# Reshaping a nanobody for a DUF2922 protein, swap by swap

The target was a DUF2922 domain-containing protein from the bacterial family Syntrophomonadaceae. Its binding site combined a helix face, neighboring strands and a connecting loop, offering both hydrophobic side chains and exposed backbone.

Target sequence, possibly one domain of the protein: MAIERTIEMGFNTSLNKNHTIRIAGAKAAATAQEISAVMDTLVTKDVFVGNNGTLNSKKSARLVTRQTDDFDIA

Starting nanobody: QVQLVESGGGLVQAGDSLRLSCAASGRTSDDPIIGWFRQAPGKERERVASIFVIFGGDDYADSVKGRFTISRDNAKRTLYLQMNTLKPEDTAVYYCAAFADAYHSYWGQGTQVTVSS

The two are predicted to dock like this:
Amino acid sequence: MAIERTIEMGFNTSLNKNHTIRIAGAKAAATAQEISAVMDTLVTKDVFVGNNGTLNSKKSARLVTRQTDDFDIA
Amino acid sequence: QVQLVESGGGLVQAGDSLRLSCAASGRTSDDPIIGWFRQAPGKERERVASIFVIFGGDDYADSVKGRFTISRDNAKRTLYLQMNTLKPEDTAVYYCAAFADAYHSYWGQGTQVTVSS
């Protein structure tokens, strides 16, 4: 059994587009306050730019959990 | 006071690998976000890879996914960037950085990576 957790942080950009930062391998204990504080840092620091422009404001956040159970079929 | 020092840059050919290191000195504190950034001449600085220490996970720019791997060694207080299958467009000055919060960041001076065709 393998469990993978991804935090997805969605932002509005300076070009009126959406950008999502996906953090693979996240621990299960992330709180909304921790996520919101990290997103504030990302919006404030101008070094997180991309083709959709700079991160202008926070839009959404979620934790995606994927569980994989492999069957032995040999 | 935290000092970040990058090393491992150089001139290589397309397809080669390089491993960058970033040594942290000074009083230790686990900053929530640490990572590698790069800036090519005439371009804006861009994120390459980050470790979100507070969450225990990492993130990569689309242009480097599958080719670059970020990692750290807490005992040595060192951040690494393993760069495989280098392309001429990877040519840039590479910086390591740590972000304590929205108002406090620490940057290294950079290491040049040049990839010739």
């Amino acid at each position: 059994m393998a469990i993978e957790r991804t935090i997805e942080m969605g932002f509005n950009t300076s070009l009126n587009k959406n950008h999502t930062i996906r953090i693979a391998g996240a621990k299960a204990a992330a709180t909304a306050q921790e996520i919101s504080a990290v997103m504030d840092t990302l919006v404030t620091k101008d070094v997180f730019v991309g083709n959709n422009g700079t991160l202008n404001s926070k839009k959404s956040a979620r934790l995606v959990t994927r569980q994989t159970d492999d069957f032995d079929i040999a | 006071q935290v000092q970040l020092v990058e090393s491992g840059g150089g001139l290589v050919q397309a397809g080669d690998s390089l491993r960058l290191s970033c040594a942290a000195s000074g009083r230790t504190s686990d900053d929530p976000i640490i990572g590698w950034f790069r800036q090519a001449p005439g371009k804006e600085r861009e994120r390459v890879a980050s470790i979100f220490v507070i969450f225990g996970g990492d993130d990569y720019a689309d242009s480097v996914k599958g080719r670059f791997t970020i990692s750290r060694d807490n005992a040595k207080r060192t951040l690494y960037l393993q760069m495989n299958t280098l392309k001429p467009e990877d040519t840039a000055v590479y910086y390591c950085a740590a972000f304590a919060d929205a108002y406090h960041s620490y940057w290294g001076q950079g290491t040049q990576v040049t990839v010739s065709s």

All structures and binding effects here were predicted by computer rather than measured in a lab. Numbering runs sequentially along each chain, without an antibody scheme.

At the start, the binder's CDR2 loop set Phe52 and Phe55 against a hydrophobic patch around target Ile23 and Val38. CDR1 touched the helix, CDR3 reached target Lys45, and the framework covered target Val47 and Phe48. Each step applied script-chosen swaps to the running best.

## Step 1: Phenylalanine 55 to leucine, aspartate 101 to glutamate

With these swaps, predicted binding came out stronger than for the starting design. Leu55 gave up the ring's contacts with target Ile23 and Ala30 but kept Ile7, Glu34, Ile35, Val38 and a backbone hydrogen bond to Lys27. In CDR3, Glu101 gained a backbone hydrogen bond with target Lys45, while binder Ala102 lost one with target Thr41. Either swap could have been responsible, and both were carried forward.

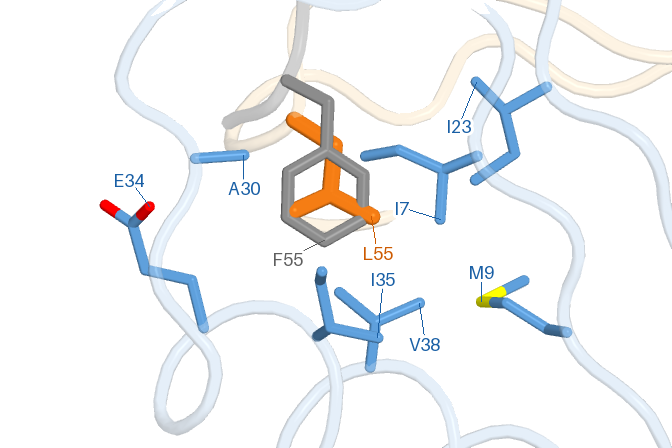
Phenylalanine 55 to leucine, with the old side chain gray, the new one orange, and target residues including Ile7, Ile35 and Val38 blue. These views use one predicted model apiece and draw its polar contacts as dashes; some don't hold up in repeat predictions, and the text doesn't count them.

## Step 2: Tyrosine 103 to glycine, serine 105 to aspartate

The predicted effect of this CDR3 pair was essentially nil. Asp105 turned serine's hydrogen bond with target Lys45 into a salt bridge, while position 103 only grazed that lysine either way. Exposed charge pairs often gain little over contact with water, which may explain the tie. Neither swap was kept.

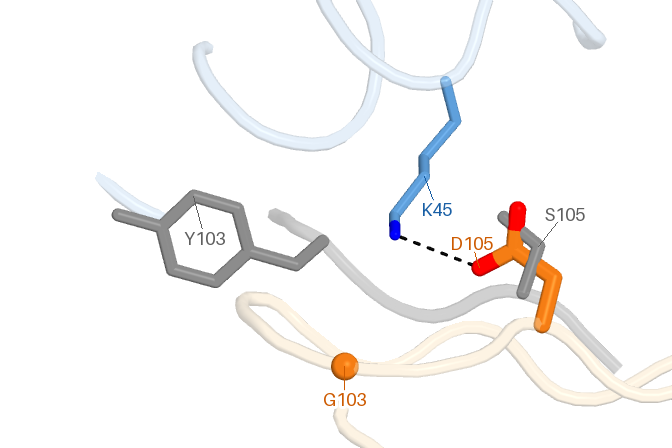
Serine 105 to aspartate and tyrosine 103 to glycine beside target Lys45.

## Step 3: Leucine 55 to isoleucine, glycine 57 to glutamate

Basically, these swaps pushed predicted binding far downward, leaving no reliable bound arrangement. Leu55 had nestled against the helix, with Gly57 skimming target residues Ile23 through Ala26. Glycine fits tight spaces and unusual backbone angles, so glutamate may have distorted CDR2, though isoleucine's branching could also have mattered.

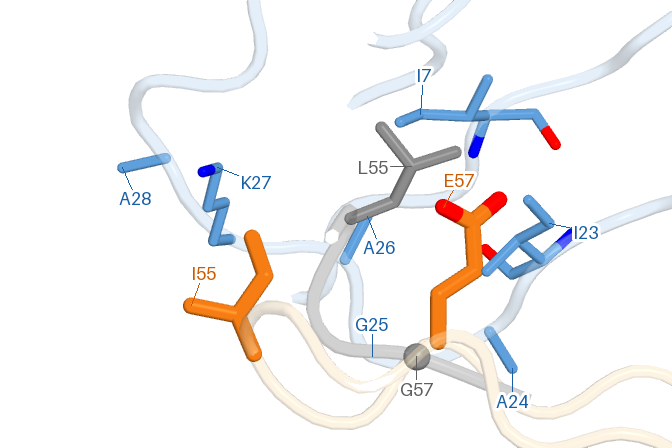
Leucine 55 to isoleucine and glycine 57 to glutamate, overlaid on the earlier pose near target Ile7 and Ile23 through Ala28.

## Step 4: Proline 32 to isoleucine, phenylalanine 52 to tyrosine, alanine 102 to proline

With this trio, modelled binding came out stronger than for the running best. In CDR1, Ile32 reached target Val38, a natural hydrophobic partner, where proline had made no lasting contact. Tyr52 held target Ile23 and Val38 but let go of Met9, Ile21 and Leu42, and Pro102 lacked alanine's backbone hydrogen bond with target Lys45. Binder Ile54 and Phe99 also gained helix contacts. The credit could not be divided, and all three swaps stayed.

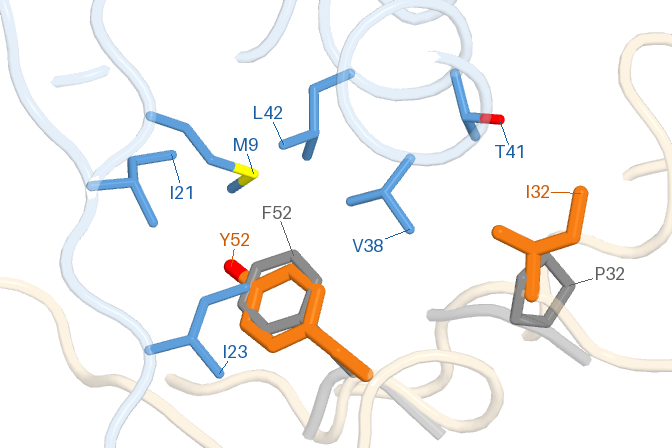
Phenylalanine 52 to tyrosine and proline 32 to isoleucine near target Ile23, Val38 and Leu42.

## Step 5: Aspartate 30 to serine, aspartate 58 to threonine

For this pair, the computed verdict was no real effect. Binder position 30 had no stable contact either way. Position 58 bonded to target Ala24 backbone to backbone, which threonine managed just as aspartate had. The running best stood.

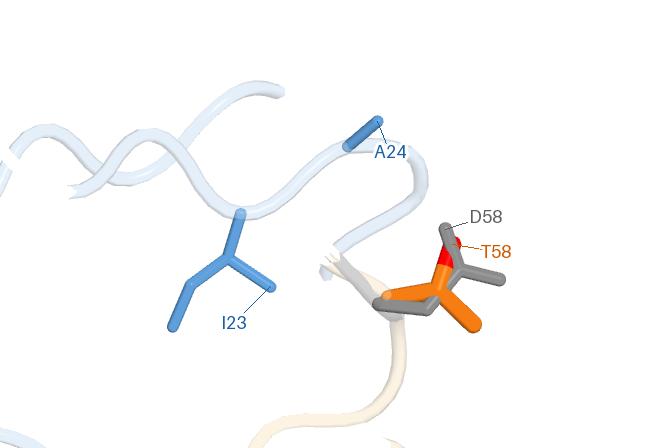
Aspartate 58 to threonine beside target Ile23 and Ala24.

## Step 6: Leucine 55 to serine, glycine 57 to serine

The serines drove expected binding sharply downward, and the nanobody could not be placed with confidence. Small, polar serine was probably a poor substitute for leucine against target Ile7, Ile35 and Val38. Gly57 had been making a backbone hydrogen bond with target Gly25, and even a small side chain may have upset that turn.

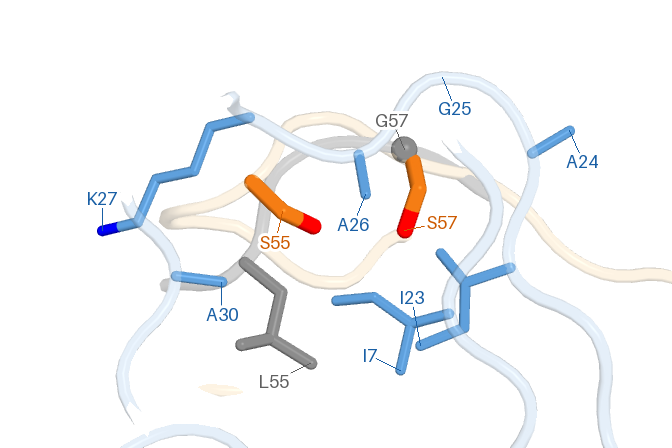
Leucine 55 to serine and glycine 57 to serine, overlaid on the earlier pose near target Ile7, Gly25 and Lys27.

## Step 7: Leucine 55 to tyrosine, glycine 57 to glutamine

With these larger residues, predicted binding came out far weaker than for the running best, and no dependable complex emerged. Position 55 had accommodated phenylalanine against the helix at the start, so a ring alone seemed an unlikely cause. Suspicion fell on burying tyrosine's hydroxyl or losing the glycine beside target Gly25.

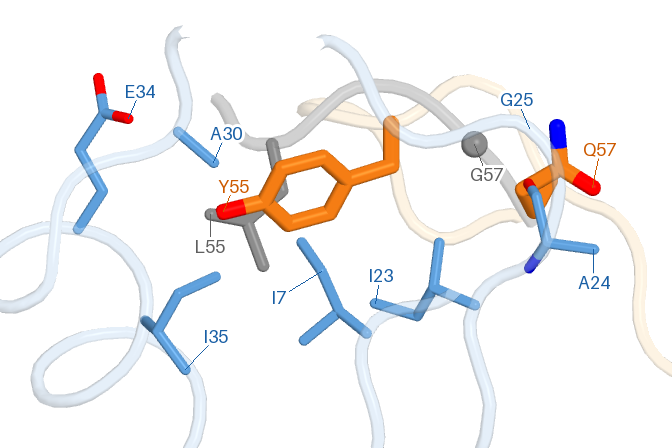
Leucine 55 to tyrosine and glycine 57 to glutamine near target Ile7, Gly25 and Ile35.

## Step 8: Isoleucine 32 to tyrosine, aspartate 58 to alanine

Against this target, the pair was predicted to be unfavorable. Tyr32 rested on target Ala37 instead of Val38, while Ala58 preserved the backbone bond to target Ala24. The bulky ring may have fitted the helix less well, although a cost from alanine could not be excluded.

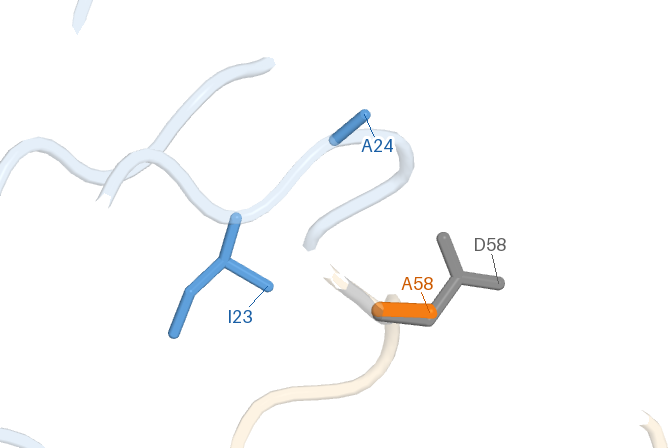
Aspartate 58 to alanine beside target Ile23 and Ala24.

## Step 9: Isoleucine 33 to valine, tyrosine 52 to histidine

Basically, these swaps sent computed binding steeply downward. Ile33 had spanned target Val38, Thr41 and Leu42, whereas the shorter valine only brushed Val38. His52 kept target Ile23 but lost Val38, as did binder Ile54. Together, the smaller side chains seemed to leave the helix's hydrophobic face poorly covered.

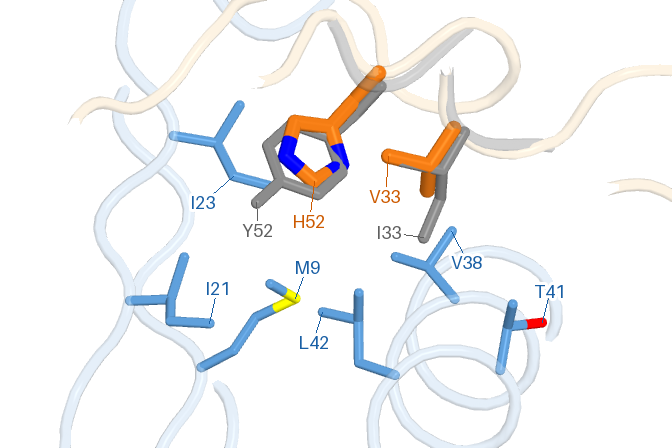
Tyrosine 52 to histidine and isoleucine 33 to valine near target Ile23, Val38, Thr41 and Leu42.

## Step 10: Isoleucine 32 to valine, glycine 56 to tyrosine, aspartate 59 to glutamate

With these swaps, modelled binding came out weaker than for the running best. Val32 still met target Val38, Tyr56 leaned on target Lys27 where glycine had only skimmed the loop, and Glu59 remained peripheral. Framework Arg47 lost target Val47, but the contacts offered no clear explanation.

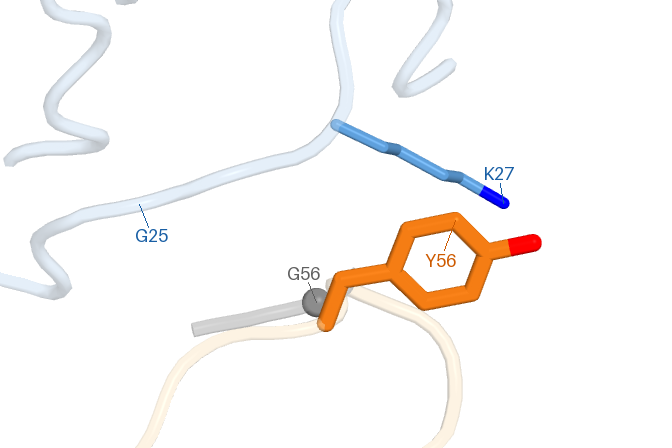
Glycine 56 to tyrosine beside target Gly25 and Lys27.

## Step 11: Tyrosine 52 to phenylalanine, aspartate 58 to threonine

The prediction for this pair was unfavorable. Phe52 regained target Met9 and Leu42, and Thr58 kept the backbone bond to target Ala24. Since threonine had looked harmless in step 5, the missing tyrosine hydroxyl was the likelier cause, though the contacts did not reveal why. Touching more hydrophobic residues was not enough.

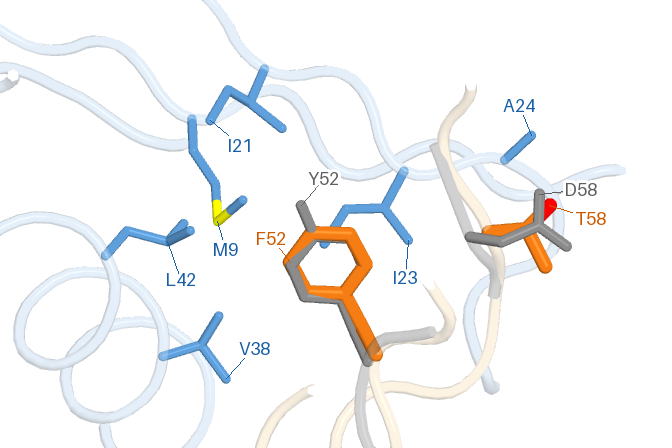
Tyrosine 52 to phenylalanine and aspartate 58 to threonine near target Met9, Ala24 and Leu42.

## Step 12: Tyrosine 52 to isoleucine, glycine 56 to phenylalanine

This combination pushed expected binding far downward, with no trustworthy placement on the target. It removed the ring lying on target Ile23 and Val38 and put another into the glycine-rich turn of CDR2. Lost packing, a strained turn or both could have been responsible.

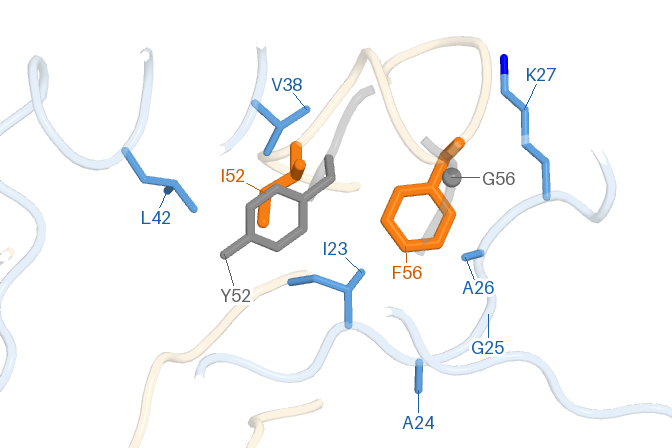
Tyrosine 52 to isoleucine and glycine 56 to phenylalanine near target Ile23, Lys27 and Val38.

## Step 13: Aspartate 58 to tryptophan, phenylalanine 99 to tryptophan

With both tryptophans, predicted binding came out stronger than for the running best. Trp58 retained the backbone bond and added packing against target Ala24 and Gly25, small residues that leave room for a broad ring. In CDR3, Trp99 kept phenylalanine's contacts with target Thr41 and Lys45 and extended to Val47, which framework Arg47 released. Both swaps plausibly helped, and both were carried forward.

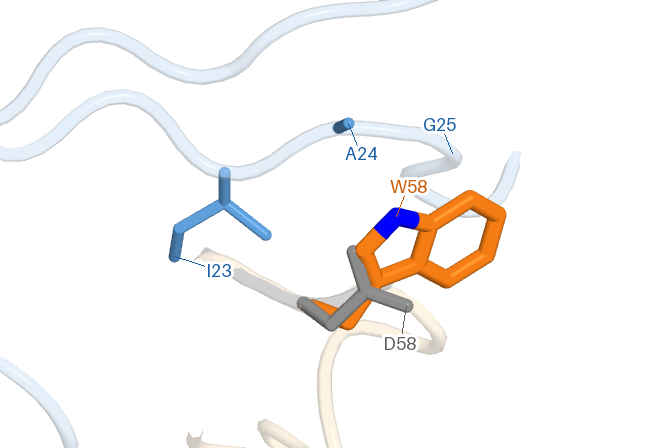
Aspartate 58 to tryptophan beside target Ile23, Ala24 and Gly25.

## Step 14: Tryptophan 58 to threonine, proline 102 to alanine

The computed effect here was unfavorable. Thr58 held the backbone bond but lost the ring's packing on target Ala24 and Gly25. Pro102 had by now settled against target Thr41 and Thr44, with a backbone hydrogen bond to Lys45, whereas alanine made no consistent contact. Either loss could explain the decline.

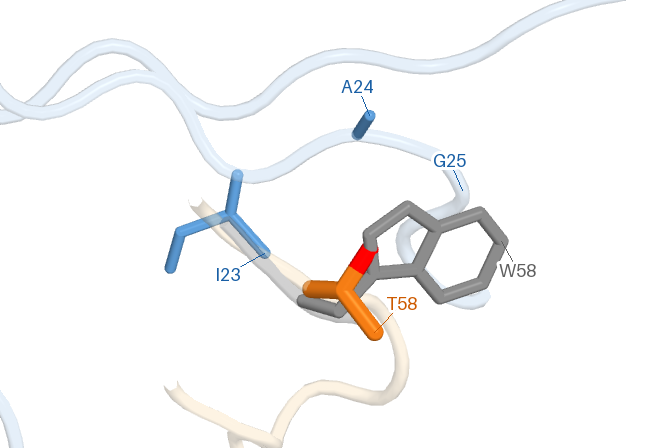
Tryptophan 58 to threonine beside target Ile23, Ala24 and Gly25.

## Step 15: Tyrosine 52 to phenylalanine, glycine 56 to alanine

Basically, these swaps moved modelled binding downward. Phe52 added target Met9 to its contacts, while Ala56, like glycine, hardly touched the target loop. This echoed step 11 in suggesting a preference for tyrosine, although alanine may also have constrained the turn.

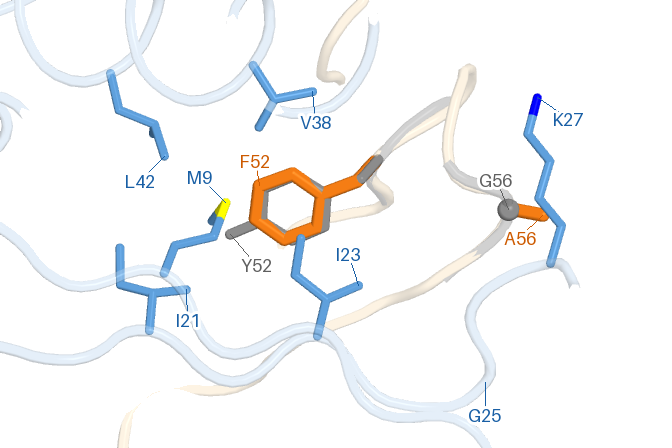
Tyrosine 52 to phenylalanine and glycine 56 to alanine near target Met9, Ile23, Lys27 and Val38.

## Step 16: Tyrosine 52 to valine, isoleucine 54 to tryptophan, glutamate 101 to aspartate

With this trio, expected binding came out much weaker than for the running best. Val52 still reached target Ile23 and Val38, but with a far smaller side chain. Trp54 traded target Val38 for Ala37, position 101 stayed marginal, and binder Trp99 lost target Val47. Poorer packing around target Val38 was a plausible cause.

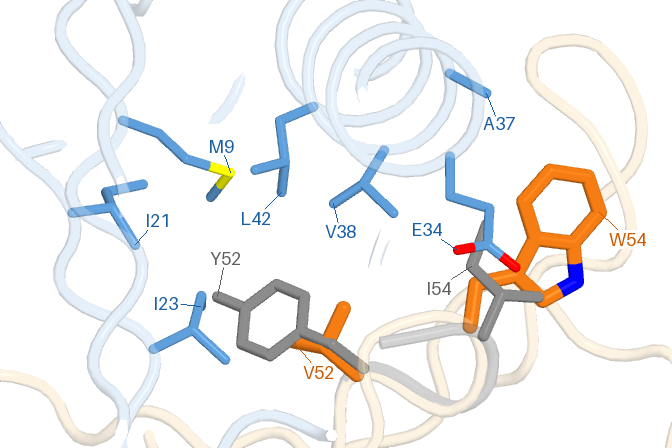
Isoleucine 54 to tryptophan and tyrosine 52 to valine near target Ile23, Glu34, Ala37 and Val38.

## Step 17: Isoleucine 33 to lysine, glycine 57 to leucine

The predicted effect was strongly unfavorable, and no convincing bound structure remained. Lysine put a charge where isoleucine had covered target Val38, Thr41 and Leu42, a largely nonpolar surface. Leucine replaced the glycine beside the target loop. Either change might have been enough.

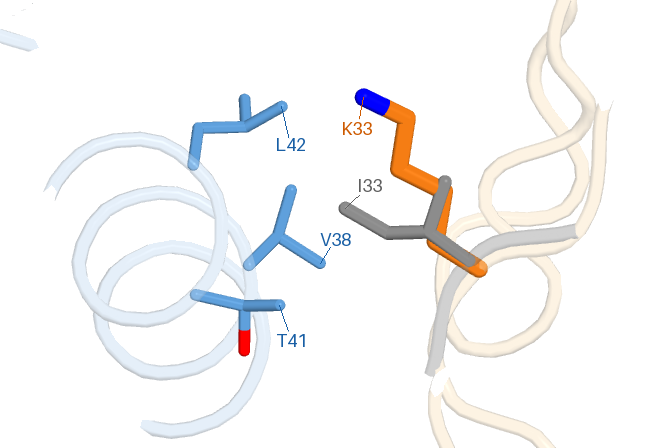
Isoleucine 33 to lysine, overlaid on the earlier pose near target Val38, Thr41 and Leu42.

## The final design

The overall best was the design from step 13, with a confidently modelled interface and predicted binding far stronger than at the start. It carried Leu55 and Glu101 from step 1, Ile32, Tyr52 and Pro102 from step 4, and Trp58 and Trp99 from step 13.

Final nanobody: QVQLVESGGGLVQAGDSLRLSCAASGRTSDDIIIGWFRQAPGKERERVASIYVILGGWDYADSVKGRFTISRDNAKRTLYLQMNTLKPEDTAVYYCAAWAEPYHSYWGQGTQVTVSS

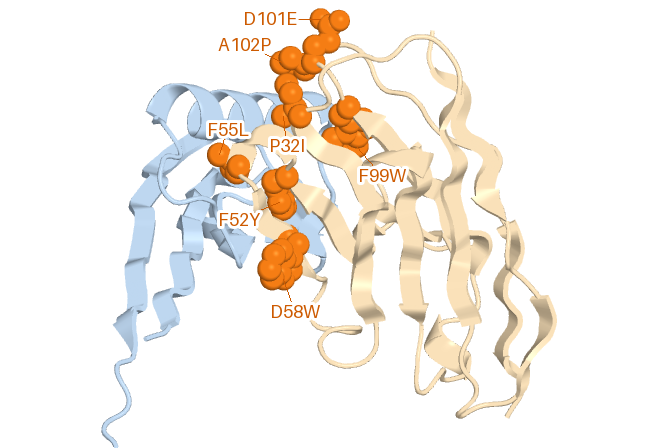
The final complex, with the target pale blue, the binder pale orange and side chains that differ from the start as orange spheres.

## What this target wants

The predictions favored hydrophobic coverage centered on target Val38, supplied by binder isoleucines at 32, 33 and 54, leucine at 55 and tyrosine at 52, apparently in preference to phenylalanine. Around that core, they favored CDR2 backbone hydrogen bonds to target Ala24 and Lys27, broad tryptophan rings at binder positions 58 and 99, and proline at 102 against the end of the helix.

Because the swaps came in groups, the warnings are inferences. The predictions favored keeping the binder's Gly56 and especially Gly57, since every variant that replaced the latter lost a reliable bound structure. They also argued against shortening or charging position 33, shrinking 52, making 55 polar, and placing bulky rings at 32 or 54.